Scientist: Which part of the target, large ribosomal subunit protein uL23 from the Parcubacteria group, does this 86-residue minibinder cover? The target sequence is MAQIAHNIKRSSQMLIKPHITERASILSEKGAYVFVASERATKRDIAHAVKELYNVTPVKVNVISVPSKRRIGRRGIRGVRPGFKKAIIFLKPGEKIDLG
The starting binder is DEEYEDYDDEDIRIQISILFDLMGIDSEELKERMFRVLKRNPRLYRQFQIMLVAYLDEDDEEFEEYFGDISREEFFRRFMEFIESQ

Predicted starting complex, target first:
Amino acid sequence: MAQIAHNIKRSSQMLIKPHITERASILSEKGAYVFVASERATKRDIAHAVKELYNVTPVKVNVISVPSKRRIGRRGIRGVRPGFKKAIIFLKPGEKIDLG
Amino acid sequence: DEEYEDYDDEDIRIQISILFDLMGIDSEELKERMFRVLKRNPRLYRQFQIMLVAYLDEDDEEFEEYFGDISREEFFRRFMEFIESQ
């Protein structure tokens, strides 16, 4: 029980949320799923998280690192949008991830 | 440093295939041409990756921040024309 809960918590820290857009839906029809992942997650971390959270094993993981972005506002409001990774998860034909 | 990911040939080809699938382009010759251009031009490859993410996110504001006040369709048209000329 405790080990299972720990693994799920770590996996949720690596694979943050599914990304749901119309274009992402087009890819899902072809067996590719788009997620937002932690900036520190590796391809292996992401594959492991998909297995733990969705009980499928990806055949391929593609990752695009999106750098942090400085925001410069009027009146000195300065912020940083943190960096993150966009993960594209490929599954075997017939497998799917239920996002909702 | 943290912005840079070490991408191999397979990564480039997958990302090109994703774009082509989304745009409905079915040309292996054009995919291979784009692969050659992006592989030899890391700065262009990085711009391509950011554009692809903005396209997937359907985030017009983020796209404009990176590429200016140009429509997504016009940007892609010019980009594809450049690739075809290579």
């Amino acid at each position: 029980m405790a080990q299972i809960a720990h693994n799920i918590k770590r996996s949720s820290q690596m694979l943050i949320k599914p990304h749901i857009t119309e274009r992402a839906s087009i890819l899902s029809e072809k067996g590719a799923y788009v997620f937002v992942a932690s900036e520190r997650a590796t391809k292996r971390d992401i594959a492991h998280a998909v297995k733990e959270l969705y009980n499928v094993t990806p055949v391929k993981v593609n990752v695009i690192s999106v750098p942090s972005k400085r925001r410069i506002g009027r009146r000195g409001i300065r912020g940083v949008r943190p960096g993150f990774k966009k993960a594209i998860i490929f599954l075997k034909p017939g497998e799917k991830i239920d996002l909702g | 440093d943290e912005e840079y990911e070490d991408y191999d040939d397979e990564d480039i080809r997958i990302q090109i295939s994703i774009l082509f699938d989304l745009m409905g382009i079915d040309s292996e010759e054009l995919k291979e041409r784009m692969f050659r251009v992006l592989k030899r031009n890391p700065r262009l490859y990085r711009q391509f990756q950011i554009m692809l993410v903005a396209y997937l996110d359907e985030d017009d504001e983020e796209f404009e921040e990176y590429f200016g006040d140009i429509s997504r369709e016009e940007f892609f048209r010019r980009f594809m024309e450049f690739i075809e000329s290579q």

Colleague: It covers a helix, the neighboring face of a β-sheet, and nearby loops. The helix offers target I26 and L27 alongside charged R23 and K30. The sheet offers I64, V66, I88 and F90 among many basic residues, including K60, K69, R81, K85 and K86. The binder is strongly acidic, so its charge suits this surface, and its helix 1 lies across both helix and sheet. Everything here, poses and outcomes alike, comes from computational structure prediction; nothing has been measured.

Scientist: How does Y55D/R72G look for binding? Position 55 is in the binder's helix 3, and 72 is in helix 5.

Colleague: Poor; binding is predicted to deteriorate badly, so the start remains the current lead. There, Y55 lies against target R23 and its backbone hydrogen-bonds to it, while R72 sits near R23 with the same charge. The variant's pose is too uncertain to read new contacts. One plausible factor is the loss of Y55's aromatic surface, but the two substitutions aren't separated.

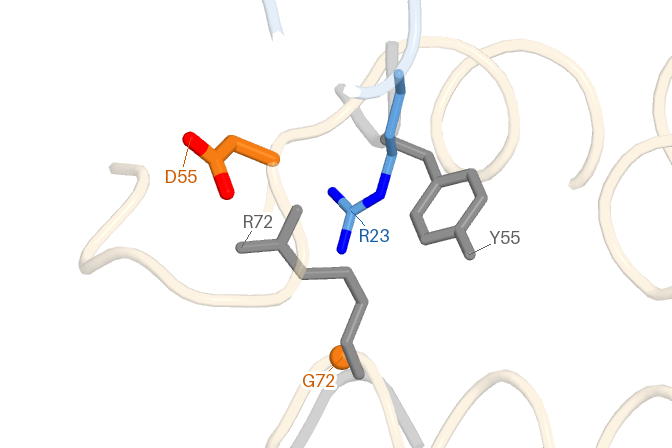
Close-up of Y55D/R72G, the variant laid onto the earlier design's pose, with the old side chains gray, the new ones orange and target R23 blue. These views use one predicted model apiece and draw its polar contacts as dashes; the text goes by what most predictions agree on, which may be fewer bonds.

Scientist: Is the L22Y variant worth synthesizing if my goal is tighter binding? That residue is in helix 1.

Colleague: No, it is predicted to bind worse, and the lead stays put. L22 covers target R23, I26 and L27. Y22 keeps R23, adding a hydrogen bond to it, but gives up I26 and L27. Elsewhere, binder Y55 no longer rests against R23, and D21 leaves K30. Probably a purely greasy side chain suits I26 and L27 better than one with a polar hydroxyl.

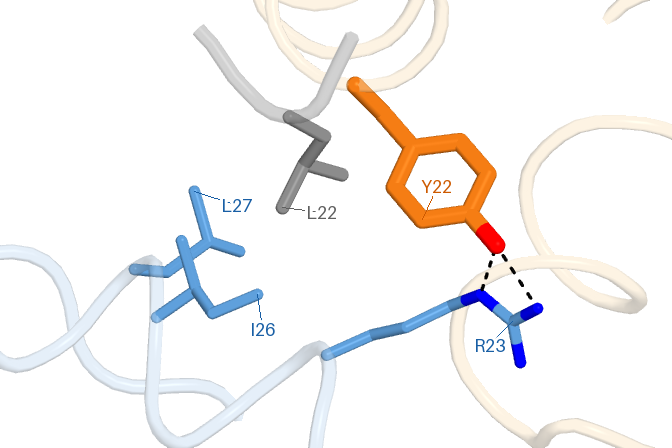
Close-up of L22Y with target R23, I26 and L27.

Scientist: If you have time, could you check for me whether L52W/E58W gives the target a stronger partner than the current lead? One is in helix 3, the other in the loop after it.

Colleague: No, a much weaker one, according to the predictions; the lead is unchanged. W52 gains ground, covering target I64 and I88 where L52 only grazes I64. But E58 touches T21, E22 and R23 and hydrogen-bonds to the backbone of the last two, and W58 loses all of that for a marginal approach to R81 and F84. Binder E62 also drops its salt bridge with R81. Tryptophan's lack of negative charge at 58 may matter, though the pair can't assign blame.

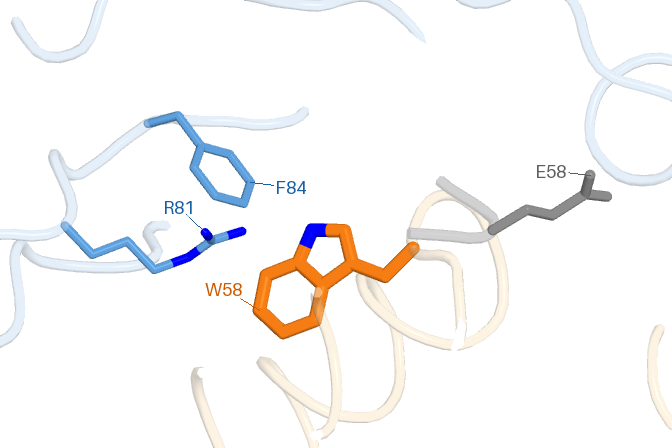
Close-up of E58W, the old binder laid onto the new pose, with target R81 and F84.

Scientist: Would Y7F/L56T be a step backward for this binder? Y7 is in the N-terminal loop, L56 in helix 3.

Colleague: Yes, binding is expected to worsen greatly, and the lead holds. Y7's side chain hydrogen-bonds to the backbone of target S65; F7 has no lasting contact. T56 keeps the backbone hydrogen bond to T21 that L56 makes. The missing hydroxyl at 7 is a likely contributor, but L56T can't be cleared.

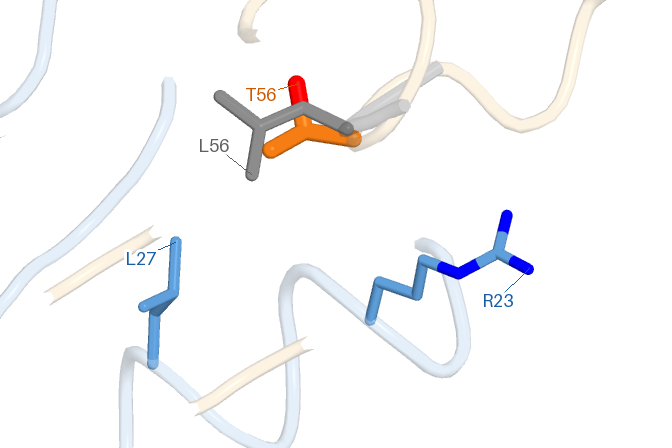
Close-up of L56T with target R23 and L27.

Scientist: How does E5K/E58R look for binding? Both positions are in loops.

Colleague: Poor; the prediction is weaker binding, so the lead remains. E5 pairs with target K85 and hydrogen-bonds to S65, and K5 does neither. R58 lies against R23, a like charge, and loses E58's contacts with T21 and E22. Swapping acid for base on a basic surface probably costs attraction, though the shares of the two substitutions are unknown.

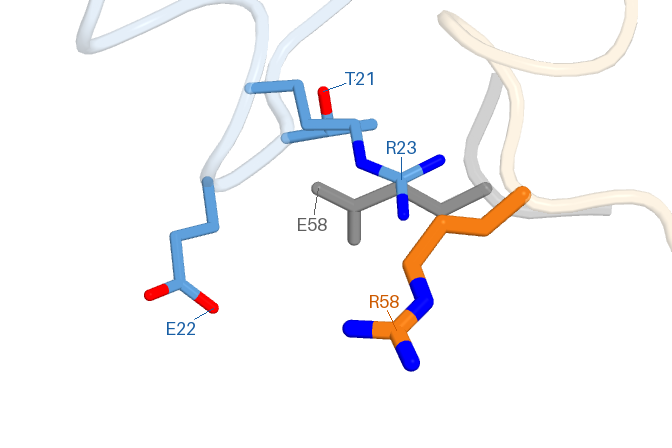
Close-up of E58R with target T21, E22 and R23.

Scientist: Is the I14T/V53S variant worth synthesizing if my goal is tighter binding? These are in helices 1 and 3.

Colleague: Yes, likely worth it: binding is predicted to improve, and both substitutions carry forward into a new lead. I14 rests on target K60, N62 and F90; T14 keeps N62 and F90 and hydrogen-bonds to K60. V53 covers I64, V66 and K86, whereas S53 hydrogen-bonds to K86 through both side chain and backbone. Binder Y7 and Q15 also gain hydrogen bonds, to S65 and the backbone of V63. Small polar side chains may suit the polar and charged neighbors here, but the pair shares the credit.

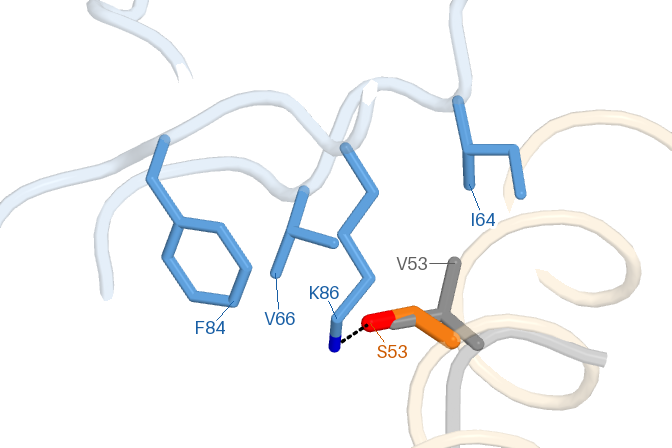
Close-up of V53S with target I64, V66, F84 and K86.

Scientist: If you have time, could you check for me whether E65L/Y66R gives the target a stronger partner than the current lead? Both are in helix 4.

Colleague: No, an equivalent one, as modelled, so neither is adopted. E65 has a salt bridge with target R81; L65 instead lies against K69, R71 and R81. Y66 covers V66 and K69, while R66 keeps K69 and hydrogen-bonds to the backbone of P67. Binder E62 picks up a salt bridge with R81, which may offset the charge lost at 65.

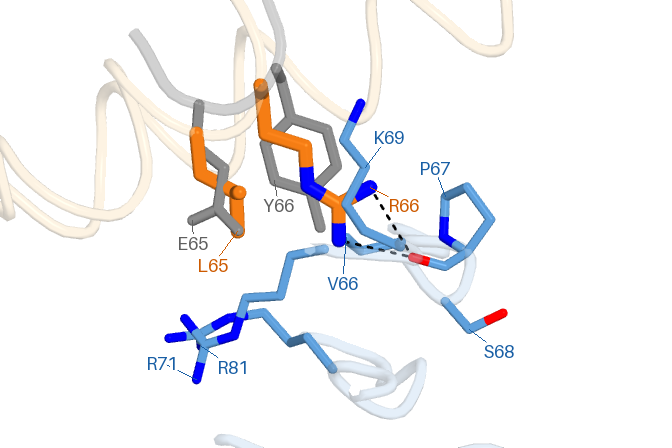
Close-up of E65L/Y66R with target V66, P67, S68, K69, R71 and R81.

Scientist: Would L22A/Y66E be a step backward for this binder?

Colleague: Yes, binding is predicted to worsen, and the lead stays. L22 covers target I26 and L27; A22 reaches nothing. E66 trades Y66's contact with V66 for a salt bridge with K69, and binder E62 and E65 also pair with K69. The added charge pairs evidently don't compensate in the prediction, perhaps because alanine is too small to cover the greasy patch.

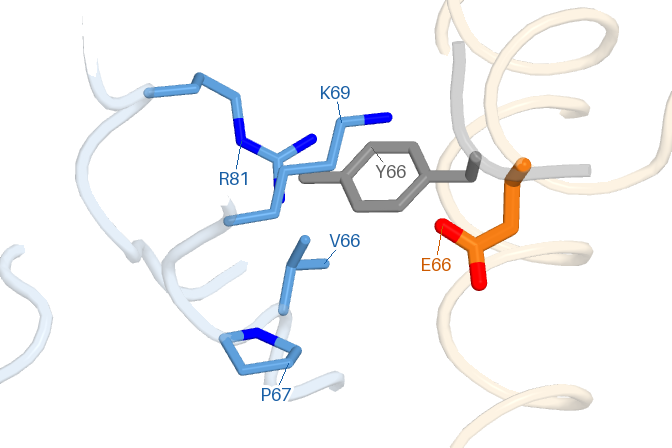
Close-up of Y66E with target V66, P67, K69 and R81.

Scientist: How does E3Y/Y55F look for binding? Position 3 is in the N-terminal loop.

Colleague: Promising: binding is predicted to improve, and both substitutions join the lead. Neither E3 nor Y3 has a lasting target contact. F55 still lies against target R23 but loses the backbone hydrogen bond. Binder D21 regains K30 and L56 reaches V34, while D57 and E58 each lose a contact. These mixed changes don't clearly explain the gain; they show only that an aromatic ring at 55 is kept.

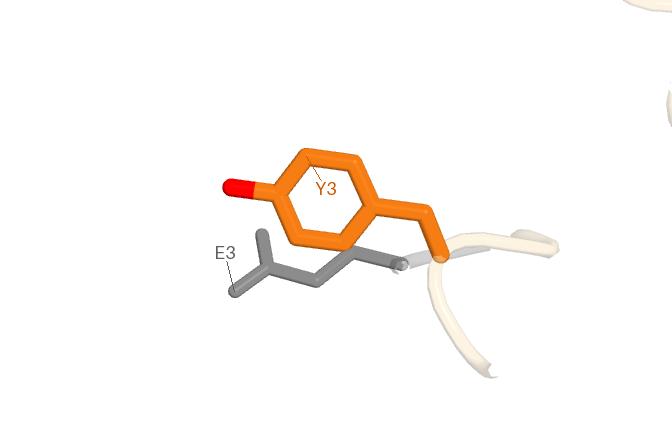
Close-up of E3Y, with no target residue close enough to be drawn.

Scientist: Is the E58D variant worth synthesizing if my goal is tighter binding?

Colleague: Yes, likely worth it; the predicted binding improves, and D58 carries forward. In the lead, E58 touches target T21 and hydrogen-bonds to the backbone of E22. D58 does both and adds the backbone of R23, despite sitting near the like-charged E22. The shorter acid may simply fit this spot better, and here the substitution stands alone.

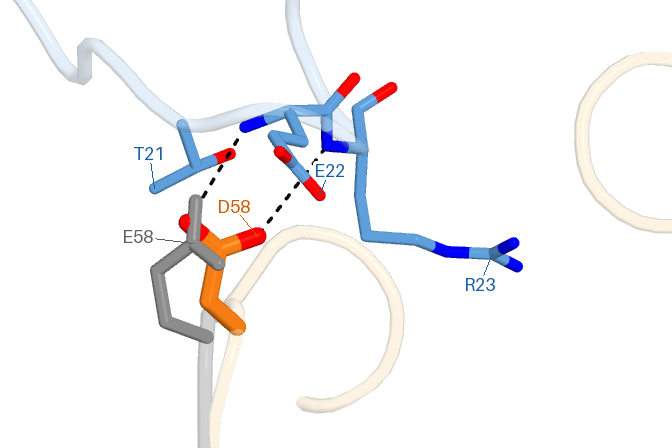
Close-up of E58D with target T21, E22 and R23.

Scientist: If you have time, could you check for me whether L19F/E62L gives the target a stronger partner than the current lead? They are in helices 1 and 4.

Colleague: No, a weaker one is predicted, so the lead is kept. Position 19 has no steady target contact before or after. E62 lies against target F84 and forms a salt bridge with K86; L62 only skims R81 and F84. Binder E65 gains a salt bridge with R81, but L56 loses its contacts with H19 and V34. Losing a negative charge beside K86 is a plausible cost, though L19F is not excluded.

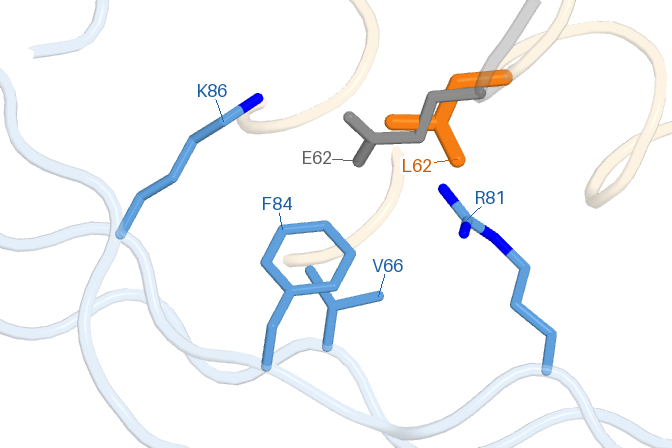
Close-up of E62L with target V66, R81, F84 and K86.

Scientist: Would Q15N/E62L be a step backward for this binder? Position 15 is in helix 1.

Colleague: Yes, binding is expected to worsen sharply, leaving the lead as it is. N15 keeps Q15's hydrogen bonds to target N62 and the backbone of V63 but no longer rests against N62. L62 keeps F84 and loses the salt bridge with K86. Binder Y7 loses its hydrogen bonds to S65 and V63, and E5 its salt bridge with K85. The lost charge at 62 may again contribute, but the effects remain entangled.

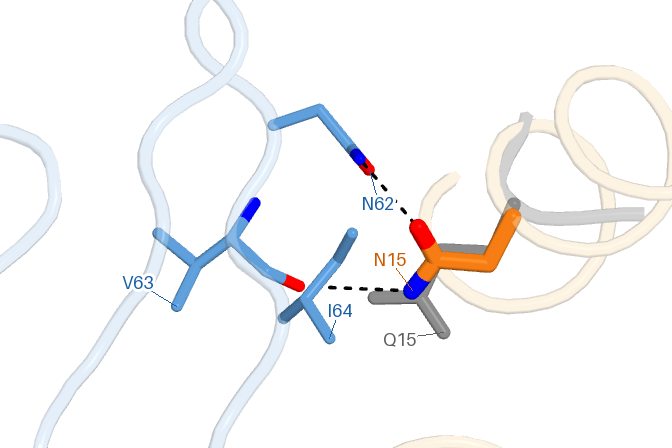
Close-up of Q15N with target N62, V63 and I64.

Scientist: How does D21Y look for binding? It is in helix 1.

Colleague: Unremarkable, with binding predicted to be unchanged; the lead keeps D21. That residue lies against target K30 and forms a salt bridge with it. Y21 gives up the charge pair but covers I26, L27 and K30 and hydrogen-bonds to E29. Broader contact probably offsets the lost charge.

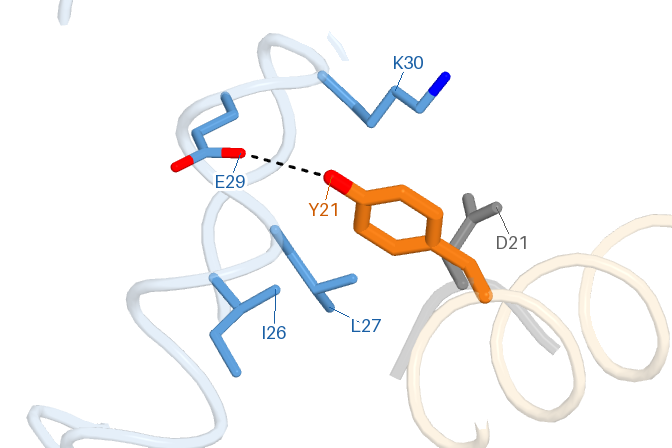
Close-up of D21Y with target I26, L27, E29 and K30.

Scientist: Is the E10D/D21Y variant worth synthesizing if my goal is tighter binding? Both sit in helix 1.

Colleague: Probably not; predicted binding looks unchanged, and the lead stays. D10 preserves E10's salt bridge with target K60. Y21 again covers I26, L27 and K30 in place of D21's salt bridge, this time without the hydrogen bond to E29. Keeping an acid at 10 likely explains why little shifts there.

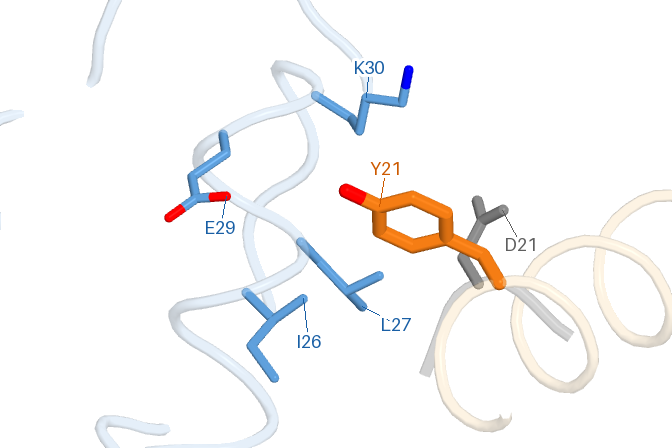
Close-up of D21Y, from the E10D/D21Y variant, with target I26, L27, E29 and K30.

Scientist: If you have time, could you check for me whether E5K/D21N gives the target a stronger partner than the current lead?

Colleague: No, an equivalent one by prediction, so neither is adopted. K5 loses E5's salt bridge with target K85. N21 still lies against K30, with a hydrogen bond replacing the salt bridge. Binder Y7 also loses its hydrogen bond to the backbone of V63. The contacts alone would suggest a loss, so they don't explain the steady result.

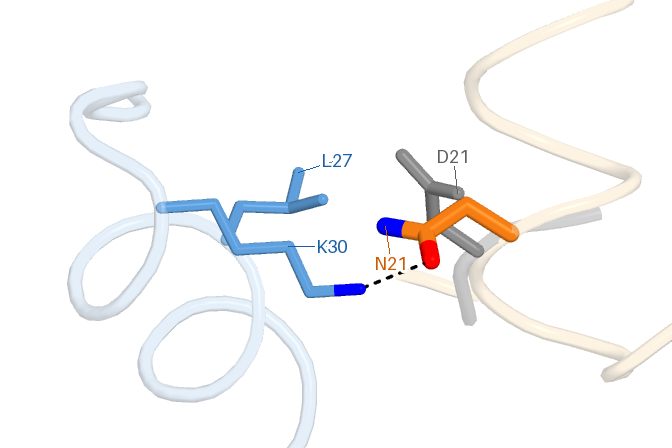
Close-up of D21N with target L27 and K30.

Scientist: Would Y3H/F55E be a step backward for this binder?

Colleague: Yes, binding is predicted to worsen, and the lead is retained. Y3 only grazes target E39 and K85, and H3 touches nothing. E55 keeps F55's backbone hydrogen bond to R23 and adds a salt bridge. Meanwhile, binder L22 leaves L27 and D58 leaves T21. Opposite charge at R23 is evidently not enough here; the lost aromatic ring may matter, but the contacts don't settle it.

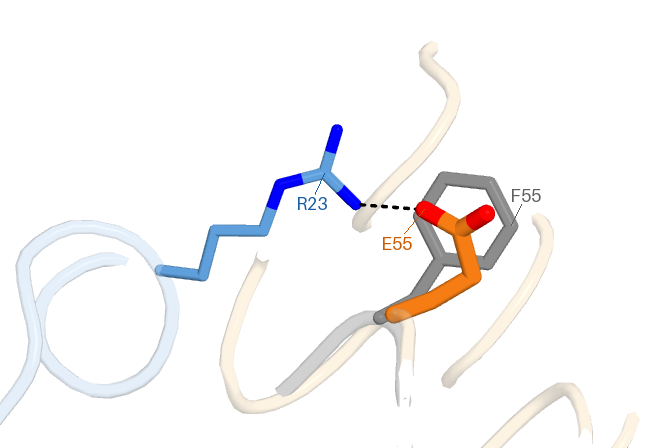
Close-up of F55E with target R23.

Scientist: How does Y66F look for binding?

Colleague: Unremarkable, with no predicted change in binding, so Y66 stays in the lead. Y66 covers target V66, P67 and K69 and hydrogen-bonds to the backbone of P67. F66 loses that bond but keeps all three neighbors and adds R81. The retained aromatic surface probably makes up for the hydroxyl.

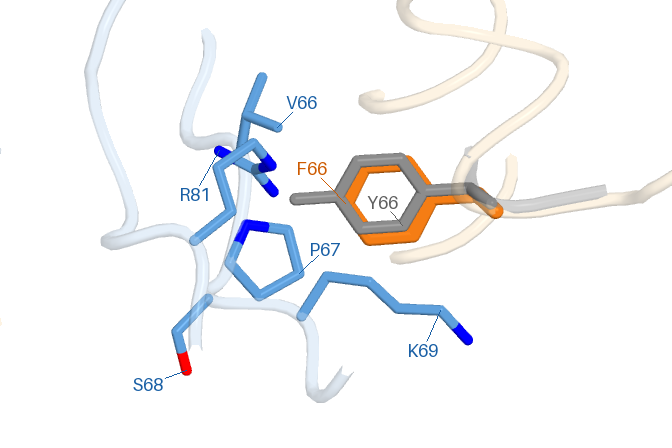
Close-up of Y66F with target V66, P67, S68, K69 and R81.

Scientist: Is the I50E/D58H variant worth synthesizing if my goal is tighter binding? Position 50 is in helix 3.

Colleague: No, it probably binds much worse, going by the predictions, and the lead stands. I50 rests on target P67; E50 swaps that for salt bridges with K69 and R81. H58 loses every contact D58 makes with T21, E22 and R23. Binder F55 also loses its backbone hydrogen bond to R23. Losing the acid at 58 is a likely factor, but I50E may share the damage.

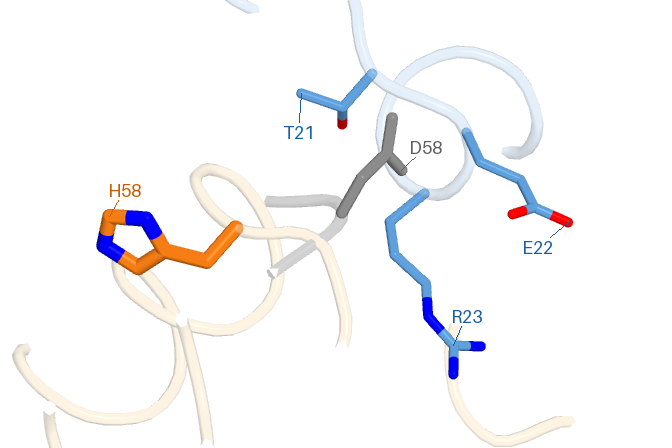
Close-up of D58H with target T21, E22 and R23.

Scientist: If you have time, could you check for me whether I50F gives the target a stronger partner than the current lead?

Colleague: No, a weaker one is predicted, and I50 stays. F50 still rests on target P67, but binder F55 loses its backbone hydrogen bond to R23. The larger ring may fit less comfortably, although the contacts give only a thin explanation.

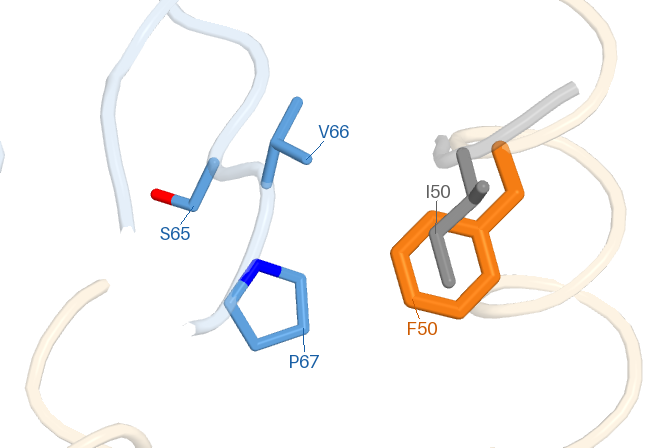
Close-up of I50F with target S65, V66 and P67.

Scientist: So which design is the overall best, and what is its sequence?

Colleague: The lead set by E58D, which carries E3Y, I14T, V53S, Y55F and E58D together. It is predicted to bind far better than the start, with a confident modelled interface. Its sequence is DEYYEDYDDEDIRTQISILFDLMGIDSEELKERMFRVLKRNPRLYRQFQIMLSAFLDDDDEEFEEYFGDISREEFFRRFMEFIESQ

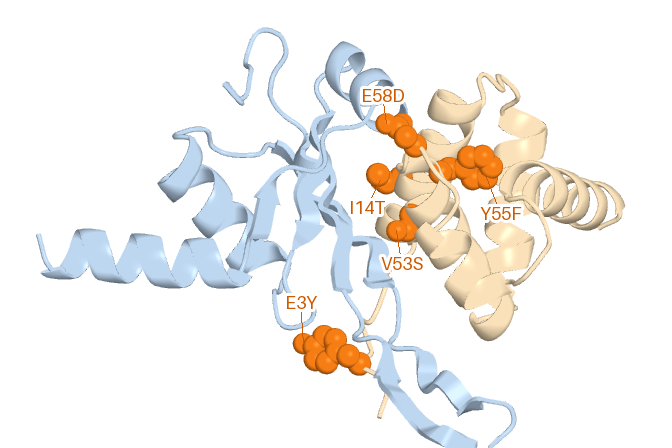
The whole final complex, target pale blue and binder pale orange, with the side chains that differ from the start as orange spheres.

Scientist: What does this target want from a binder?

Colleague: The predictions favor an acidic binder with a few well-placed greasy and aromatic side chains. Against target I26 and L27, keep leucine at 22: tyrosine alone looks worse, and alanine falls in a pair. At 50, beside P67, isoleucine is favored over phenylalanine; glutamate appears only in a poor pair.

At 58, a short acid suits the backbone of E22 and R23. Aspartate beats glutamate on its own, while tryptophan, arginine and histidine all occur in losing pairs. Keep an aromatic at 55, since both acids tried there sit in weaker variants despite R23's positive charge. Glutamate at 62 is the safer choice near K86, as leucine accompanies two declines, neither isolating it.

Threonine at 14 and serine at 53 are favored together, near K60 and K86. Tyrosine at 7 is worth keeping for its hydrogen bonds around S65, though its removal was tested only alongside L56T. Acids at 10 and 11 pair with K60 and K43.

Some positions are forgiving. At 21, aspartate and tyrosine look equivalent, and asparagine is tolerated in a pair. At 66, tyrosine and phenylalanine do equally well. E5K is ambiguous, with one decline and one unchanged result, both in pairs. Above all, avoid trading away greasy cover or a well-placed acid merely to gain a new salt bridge elsewhere.